The target was an AAA family ATPase from Alphaproteobacteria. Its site lay near the C-terminus, on a largely helical surface that mixed charged and hydrophobic side chains.

Target sequence: MTGSKSKTSMFRAPFLKSIWLDDKKTIDRTQYPFSIPAFGTGNFQIEFNKPVTIFAGQNGTGKSTILESIAGLCGFGPFGGNRNYNLNKDEQNILHGYIRASWFPKVTRGFHVRSEALFAFINQVDSLAREGGAGIYQAYGGRSLAERSHGEAYIDIFRHKMNGGGIFVFDEPESALSPMRQIEFLRMVKNFENRGDCQFIMATHSPLIMAYPGATLLNMTDQGIVERPYQMTEHFRILREFYLDPDSFMDGIFCE

Starting nanobody: QVQLQESGGGLVQPGGSLRLSCAASGFTFKYFAMSWVRQAPGEGREWVSDISRRSGYPFYADSVKGRFTIARDNVKNTLYLLMDSLKSDDTAVYYCARGRIFPPIDVRLLEHWGQGTQVTVSS

Computed backbone of the complex, before any changes:
């Protein structure tokens, strides 16, 4: 009975269990953000049943809107951004004020990474790595990266920032990552998922990220949000046709 | 112009089997994935199965997996649906269909349709 653990690692992710639209608030479904397809059915609810949840779907279906509302619900500041750039009440996305959440337990540690912020971060890390490891340590407050290769430096900085566990929201991280770096990113996610104290919520178009084993994949459609195996998403199915026979695929699209 | 003509439907008892065919013309068949879609009386159209272009990699709706087999013959420009262990819930008009660049599960994205063939499963 004398355990002295104070870390959130005594509880297992997912911590954010579900979100749903507050049915006691009046909303205008013709106005952004309530005009996104997720609200077209009138019954908005998202379940986070696994530590990793992935939103897939075409642009314009509201993936970023949902991720921003989750970040607002949790009270996260943006990764690599100024505190003054937290969710601003003057911004058009006010969705987080209309959403209720279920927690076990409530966790306030985490961050939200927009793709442009990730791109800037990776470029800065690459630049500092060329000048020597000390610059990376000073710029980002991470521990010394002693003897690690420079290509892994940004992963070590993420490990440092995620070390206490929490909820981490990534919006289209692949736009800042080469395919090889996407593989490194997935290895990091897997290592933290295995710890049990990290919850990941991502929006992506990357077939590599969509295929993350054991993730809940939520496909954003014009009729709402549908849980689906990644193989049944339109993005995957288009790319599968291409990769099976690229030359024949290209001939086919120009026959019409 | 694209033409799709289904055949092979009919009346069958539960547990029975049917083979549907779809003759395709007016396009280079092997360059396109092909789909089967069904519509039960009073219902919307439901995606059943599709098959990749050329290599014939198949996919199935959960409701028919293990009972239905999709196949293609790129020499004869013909799509097949072999239906085994038929149930009353399989009663529908079955359509052969083609999308533009991929085989969509959302049937609203299918641009070319056959006339359909009736399958009736009753005791």
């Amino acid at each position: 009975m004398t355990g002295s653990k104070s870390k959130t690692s005594m509880f297992r992710a997912p911590f954010l269990k579900s979100i749903w639209l507050d049915d006691k608030k009046t909303i205008d479904r013709t106005q952004y953000p309530f005009s996104i397809p997720a609200f077209g059915t009138g019954n908005f609810q998202i379940e986070f049943n696994k530590p990793v949840t992935i939103f897939a779907g075409q642009n314009g279906t509201g993936k970023s809107t949902i991720l921003e509302s989750i970040a607002g619900l949790c009270g996260f500041g943006p990764f690599g951004g100024n505190r003054n750039y937290n969710l601003n009440k003057d911004e058009q996305n006010i969705l987080h004020g209309y959403i209720r959440a279920s927690w076990f337990p409530k966790v306030t540690r985490g961050f939200h990474v927009r793709s442009e912020a990730l791109f800037a971060f990776i470029n800065q890390v690459d630049s500092l790595a060329r000048e020597g490891g000390a610059g990376i340590y000073q710029a980002y407050g991470g521990r010394s990266l002693a003897e690690r290769s420079h290509g892994e430096a940004y992963i070590d900085i993420f490990r440092h920032k995620m070390n206490g566990g929490g909820i981490f929201v990534f919006d289209e991280p692949e736009s800042a990552l080469s395919p090889m770096r996407q593989i490194e990113f997935l290895r990091m996610v897997k290592n933290f998922e295995n710890r049990g104290d990290c919850q990941f919520i991502m929006a992506t178009h990357s077939p590599l990220i969509m295929a993350y084993p054991g993730a809940t994949l939520l496909n954003m459609t014009d009729q709402g949000i549908v849980e689906r195996p990644y193989q049944m998403t339109e993005h995957f199915r288009i790319l599968r046709e291409f990769y099976l026979d690229p030359d024949s695929f290209m001939d086919g699209i120009f026959c019409e | 112009q694209v033409q799709l003509q289904e055949s092979g439907g009919g009346l069958v008892q539960p547990g029975g089997s049917l083979r549907l065919s779809c003759a395709a013309s007016g396009f280079t068949f092997k360059y396109f994935a092909m789909s089967w879609v069904r519509q039960a009386p009073g219902e919307g159209r439901e995606w059943v199965s599709d098959i990749s272009r050329r290599s014939g990699y198949p996919f199935y709706a959960d409701s028919v997996k293990g009972r239905f087999t999709i196949a293609r013959d790129n020499v004869k420009n013909t799509l097949y649906l072999l239906m085994d262990s038929l149930k009353s819930d399989d009663t529908a008009v079955y359509y052969c269909a083609r999308g533009r660049i991929f085989p969509p599960i959302d049937v609203r994205l299918l641009e070319h349709w056959g006339q359909g063939t009736q399958v009736t499963v009753s005791s």

All structures and binding effects here were computed, and only experiments could confirm them. Numbering is sequential along each chain, not by antibody convention, and every residue cited above 200 is the target's. Each mutant was made from and compared with the reference, the best design so far, initially the starting nanobody.

The first mutant, D50E with S52N, was predicted to be damaging. In the reference's CDR2, D50 formed a salt bridge with target R237, and S52 hydrogen-bonded to target E241. The mutant could not be placed reliably on the target. Both edits kept polarity but added length, which may have spoiled the spacing of these bonds.

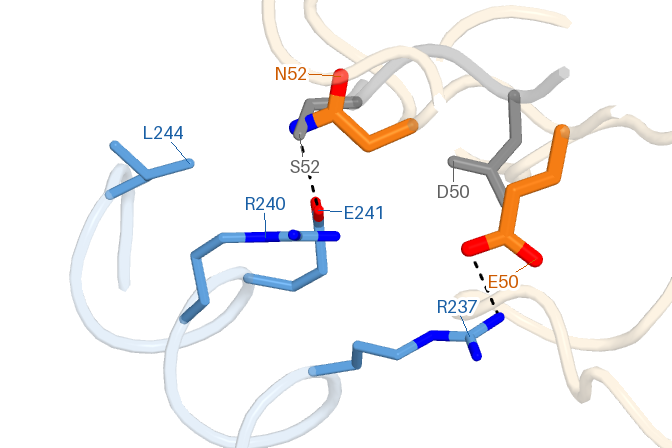
D50E and S52N near target R237 and E241, with old side chains gray, new ones orange and target residues blue. Each close-up shows one of several predicted models, with close polar atoms joined by dashes; the text goes by what most predictions agree on, which may be fewer bonds.

With R53H and R100A, predicted binding was essentially unchanged, and the reference stayed. R53 had hydrogen-bonded to the backbone of target E241 and D245 and rested against F249. The shorter histidine bonded to E241 and leaned on S248. R100 had only grazed E256, so alanine had little to lose, although binder F102 also lost contact with R237.

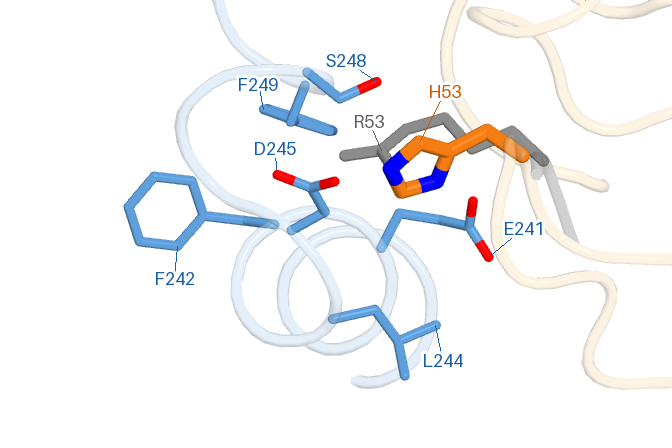
R53H among target E241, D245, S248 and F249.

Computed binding went down for D50Y with R53Y. Tyrosine could reproduce neither the negative charge that D50 offered target R237 nor the several hydrogen-bond donors of R53. No dependable pose emerged, so crowding by the rings was only a possibility.

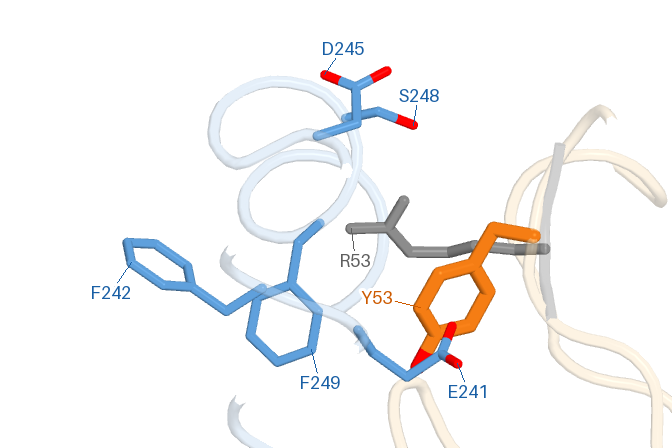
R53Y laid onto the reference's pose, near target E241, D245 and F249.

F32R with R108K was expected to hurt. F32 in CDR1 had lain against target E256, while R108 in CDR3 formed a salt bridge with D222. Positive side chains would seem to suit both acidic partners, so matching charges was apparently not enough. The mutant's placement was too uncertain to show why.

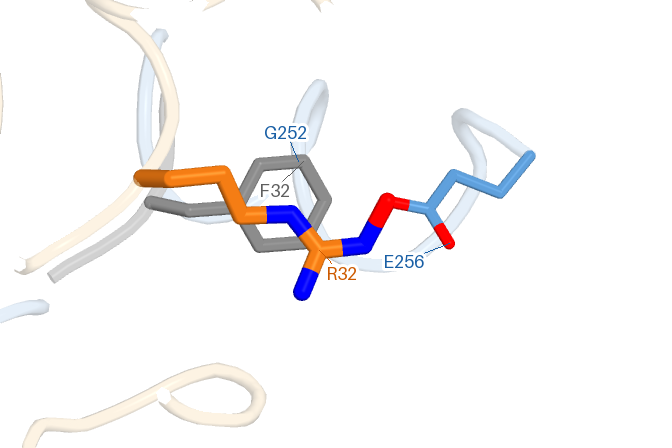
F32R beside target G252 and E256.

Pairing Y31A with R108I reduced predicted binding. Alanine removed the CDR1 ring that had touched target C255, and isoleucine removed the charge that had paired with D222. Either loss could have mattered, and the modelled complex was too uncertain to reveal new contacts.

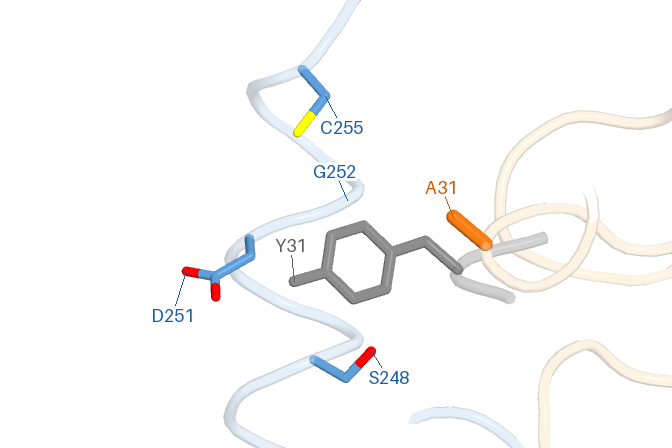
Y31A near target D251, G252 and C255.

F59K with L109N was predicted to be damaging. F59 in CDR2 had covered target M232 and R240, whereas L109 in CDR3 merely brushed E234. No reliable pose was found, but lysine plausibly gave up hydrophobic packing while bringing positive charge close to an arginine.

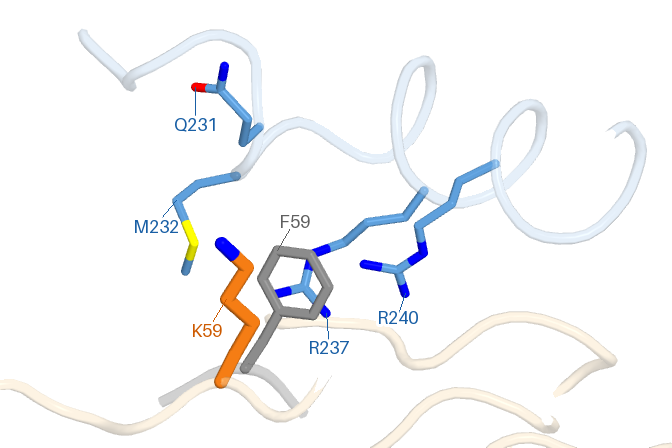
F59K near target M232, R237 and R240.

For I101P with F102Y in CDR3, computed binding went up. Position 101 shifted its packing from target I253 to F249. Y102 kept the ring's contacts with E234, R237 and I238 and added a hydrogen bond to E234, while binder R100 gained one to the backbone of C255. Proline may have stiffened the loop as tyrosine supplied a polar contact without sacrificing packing. Both edits entered the reference.

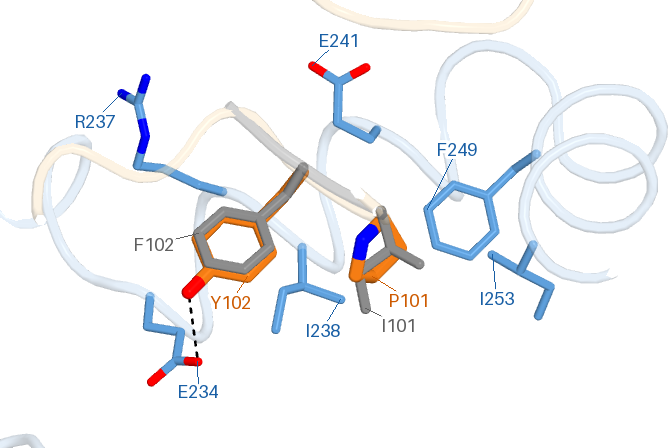
I101P and F102Y among target E234, I238, F249 and I253.

The combination of R100H, P101I, I105F and R108G was expected to hurt badly. It altered the CDR3 residues holding target C255, F249, M232, R237 and D222, and gave no trustworthy pose. Glycine could not keep the D222 salt bridge, and phenylalanine may have been too bulky, but no single edit could be blamed.

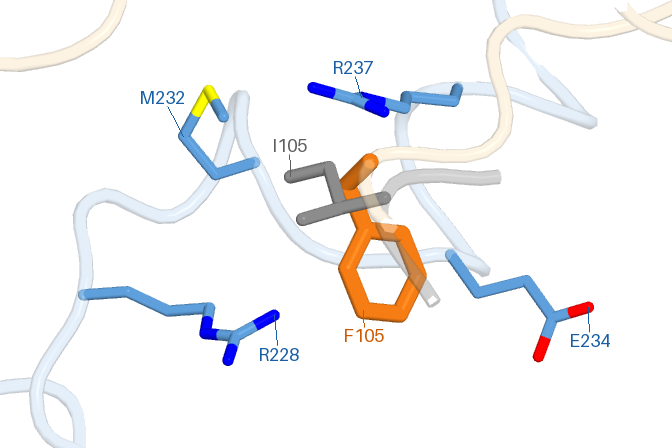
I105F near target M232, E234 and R237.

R54L with I105L was predicted to be tolerated, and neither edit was kept. In CDR2, L54 gave up the salt bridge with target D245 but packed against L244 and D245, while L105 touched M232 and R237 as isoleucine had. Binder R53 gained a backbone hydrogen bond to E241, and R100 lost its bond to C255. Gains and losses apparently balanced.

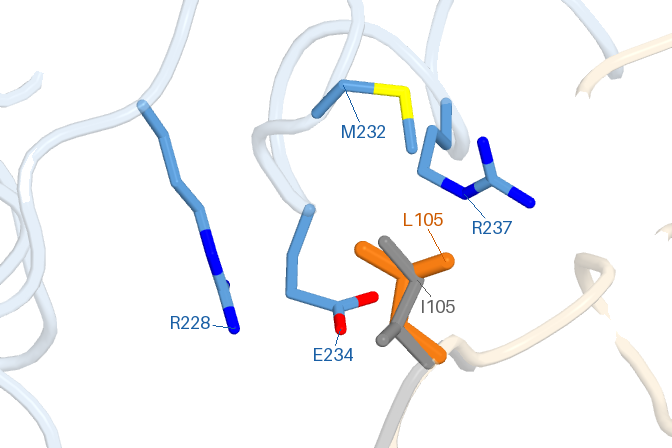
I105L beside target M232 and R237.

With P101I and I105G, predicted binding was greatly reduced. P101 had rested on target F249, and I105 on M232 and R237. The new contacts could not be determined, but glycine left no side chain to pack with, and removing a proline while adding a glycine may have loosened CDR3.

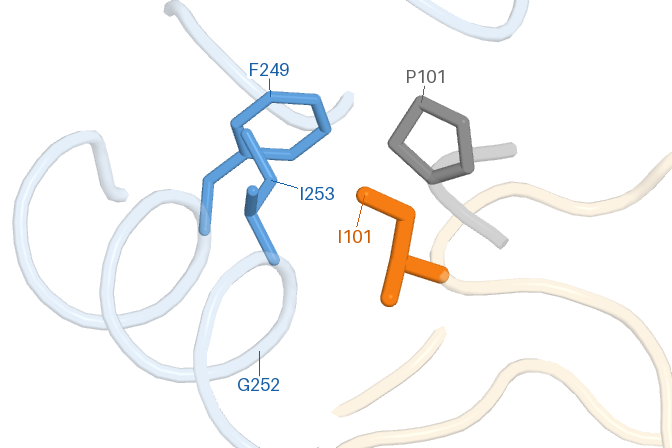
P101I near target F249, G252 and I253.

R54K with Y57D improved predicted binding, and this mutant became the reference. Lysine preserved the salt bridge with target D245. Y57, also in CDR2, had scarcely reached R240, whereas D57 hydrogen-bonded to it through its own backbone, and binder Y31 gained packing against G252 and C255. An acid near R240 probably suited the local charge, though the edits were not tested apart.

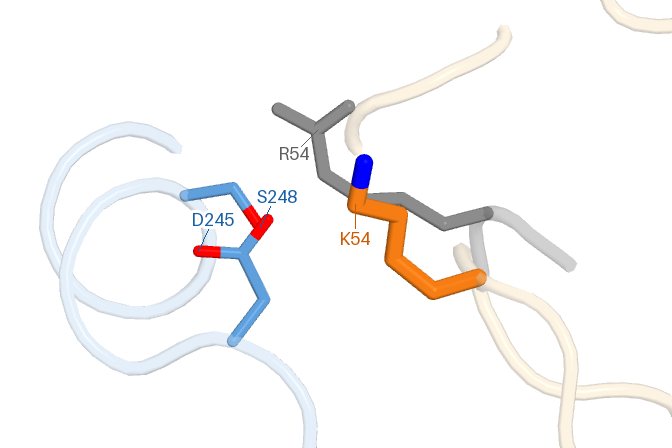
R54K beside target D245 and S248.

With F59N and Y102R, computed binding went down sharply. F59 had spread across target Q231, M232, R237 and R240, and Y102 across E234, R237 and I238. The mutant's position was unresolved, but both rings touching R237 were gone, and the new arginine may have repelled it.

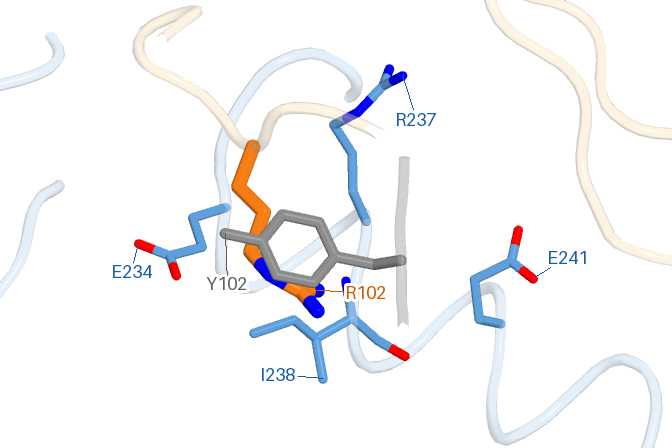
Y102R laid onto the reference's pose, near target E234, R237 and I238.

P103S with I105M, both in CDR3, was predicted to be severely damaging. Serine kept proline's backbone hydrogen bond to target R237 but lost its packing on E241. Methionine still touched M232, but exchanged packing on R237 for a backbone hydrogen bond to E234. Elsewhere in the binder, R53 lost its bond to D245 and Y102 its packing on E234. These scattered losses apparently outweighed a new salt bridge from D57 to R240.

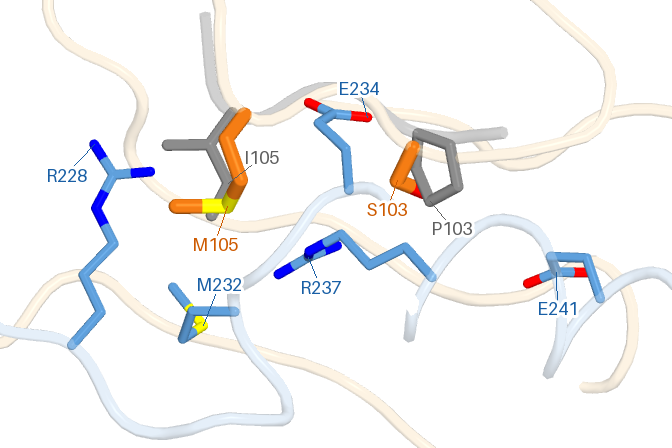
P103S and I105M among target M232, E234, R237 and E241.

S52G with P103S was expected to hurt. S52 had hydrogen-bonded to target R240 and E241, whereas glycine, lacking the hydroxyl, only skimmed E241. S103 again held R237 through its backbone without covering E241. Binder D57 gained the R240 salt bridge, and R53 lost its bond to D245. Weakening two contacts with E241 at once may explain the decline.

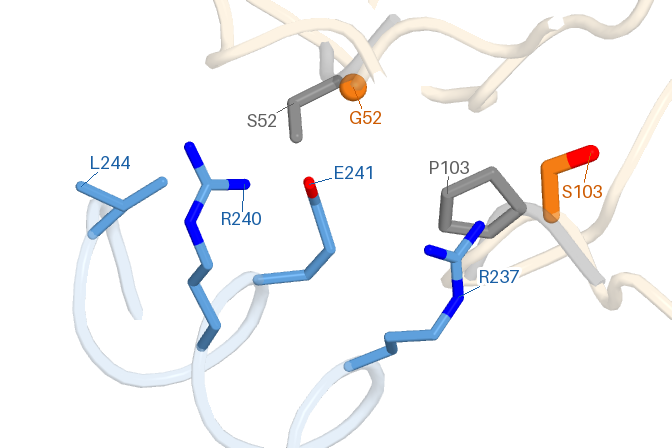
S52G and P103S near target R237, R240 and E241.

Together, R53Q, P58K, P103S and I105M were predicted to be advantageous, and all four entered the reference. Q53 merely packed on target E241, giving up arginine's network with E241, D245, S248 and F249, while position 58 in CDR2 had no lasting contact before or after. S103 kept the backbone bond to R237, and M105 now covered both M232 and R237. Binder Y31 gained a hydrogen bond to D251, and K54 gained packing on L244 and a backbone bond to E241. Meanwhile, framework residue W47 left M232, D50 lost its salt bridge with R237, and D57 lost its backbone bond to R240. Since P103S with I105M had fared so poorly alone, the CDR2 edits may have let the interface settle differently around that pair, although the contacts did not fully explain the gain.

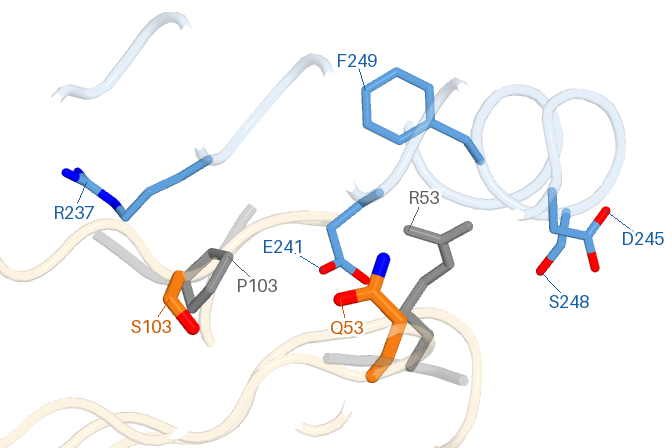
R53Q and P103S among target R237, E241, D245 and F249.

S52Y with S55Y strongly reduced predicted binding. Both CDR2 serines had sat close against the target, S52 touching E241, and S55 hydrogen-bonding to E241 while leaning on R240. The mutant had no convincing placement, but two large rings probably could not fit where the serines had been.

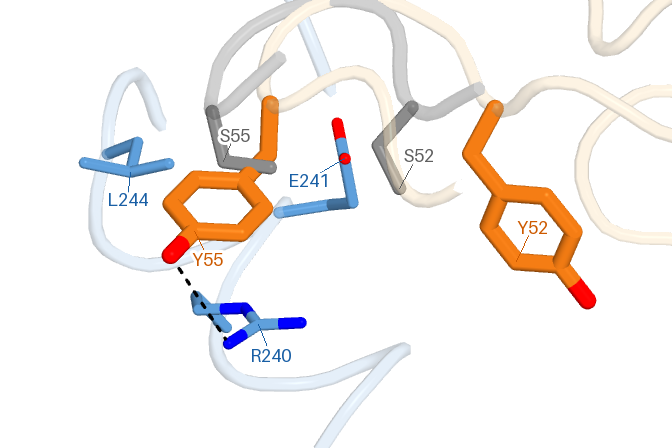
S52Y and S55Y near target R240, E241 and L244.

For F59P with P104Q, computed binding went down steeply. F59 had packed against target M232 and R237, and the backbone of P104 in CDR3 had hydrogen-bonded to R237. No new contacts could be assigned. The aromatic ring was lost, and adding a proline to one loop while removing one from another may have reshaped both.

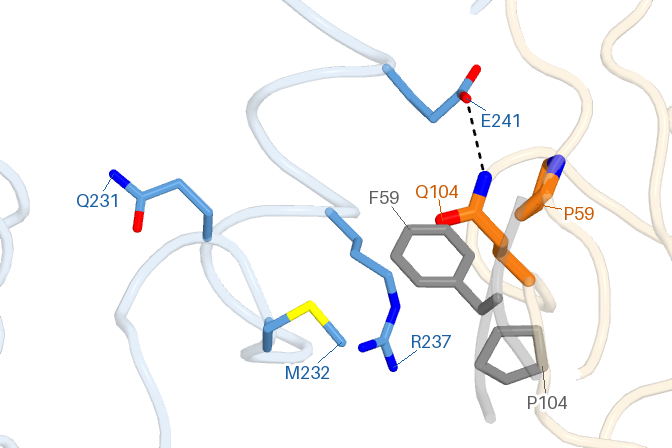
F59P and P104Q near target Q231, M232 and R237.

The best design overall was the last reference, carrying R53Q, R54K, Y57D, P58K, I101P, F102Y, P103S and I105M. Its predicted binding was far better than that of the starting nanobody, and its interface was modelled with moderate confidence.

Final nanobody: QVQLQESGGGLVQPGGSLRLSCAASGFTFKYFAMSWVRQAPGEGREWVSDISQKSGDKFYADSVKGRFTIARDNVKNTLYLLMDSLKSDDTAVYYCARGRPYSPMDVRLLEHWGQGTQVTVSS

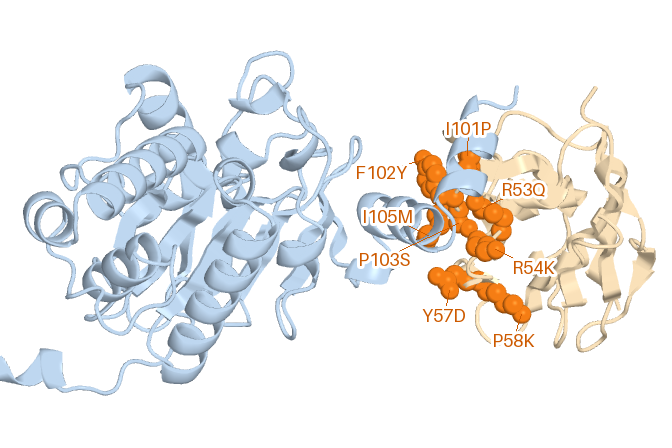
The whole final complex, with the target pale blue, the binder pale orange and side chains that differ from the start as orange spheres.

Against this target, the predictions favored a binder that surrounded target M232, R237 and I238 with aromatic rings at 59 and 102 and a nonaromatic hydrophobic side chain at 105. Tyrosine at 102 also hydrogen-bonded to E234, the backbone at 103 and 104 held R237, and proline at 101 fitted against F249 and I253. In CDR2 they favored small serines at 52 and 55 beside E241, an acid at 57 facing R240, and lysine at 54 facing D245, although a mutant with leucine there was tolerated. At the edges, they favored keeping Y31 and F32 near C255, and R108 paired with D222.

The predictions disfavored mutants that enlarged 50, 52 or 55, removed the rings at 31, 32, 59 or 102, replaced R108, P101 or P104, or put glycine or phenylalanine at 105. Because every mutant combined edits, these preferences were inferred from groups and could depend on context: serine at 103 with methionine at 105 was favored only alongside R53Q and P58K.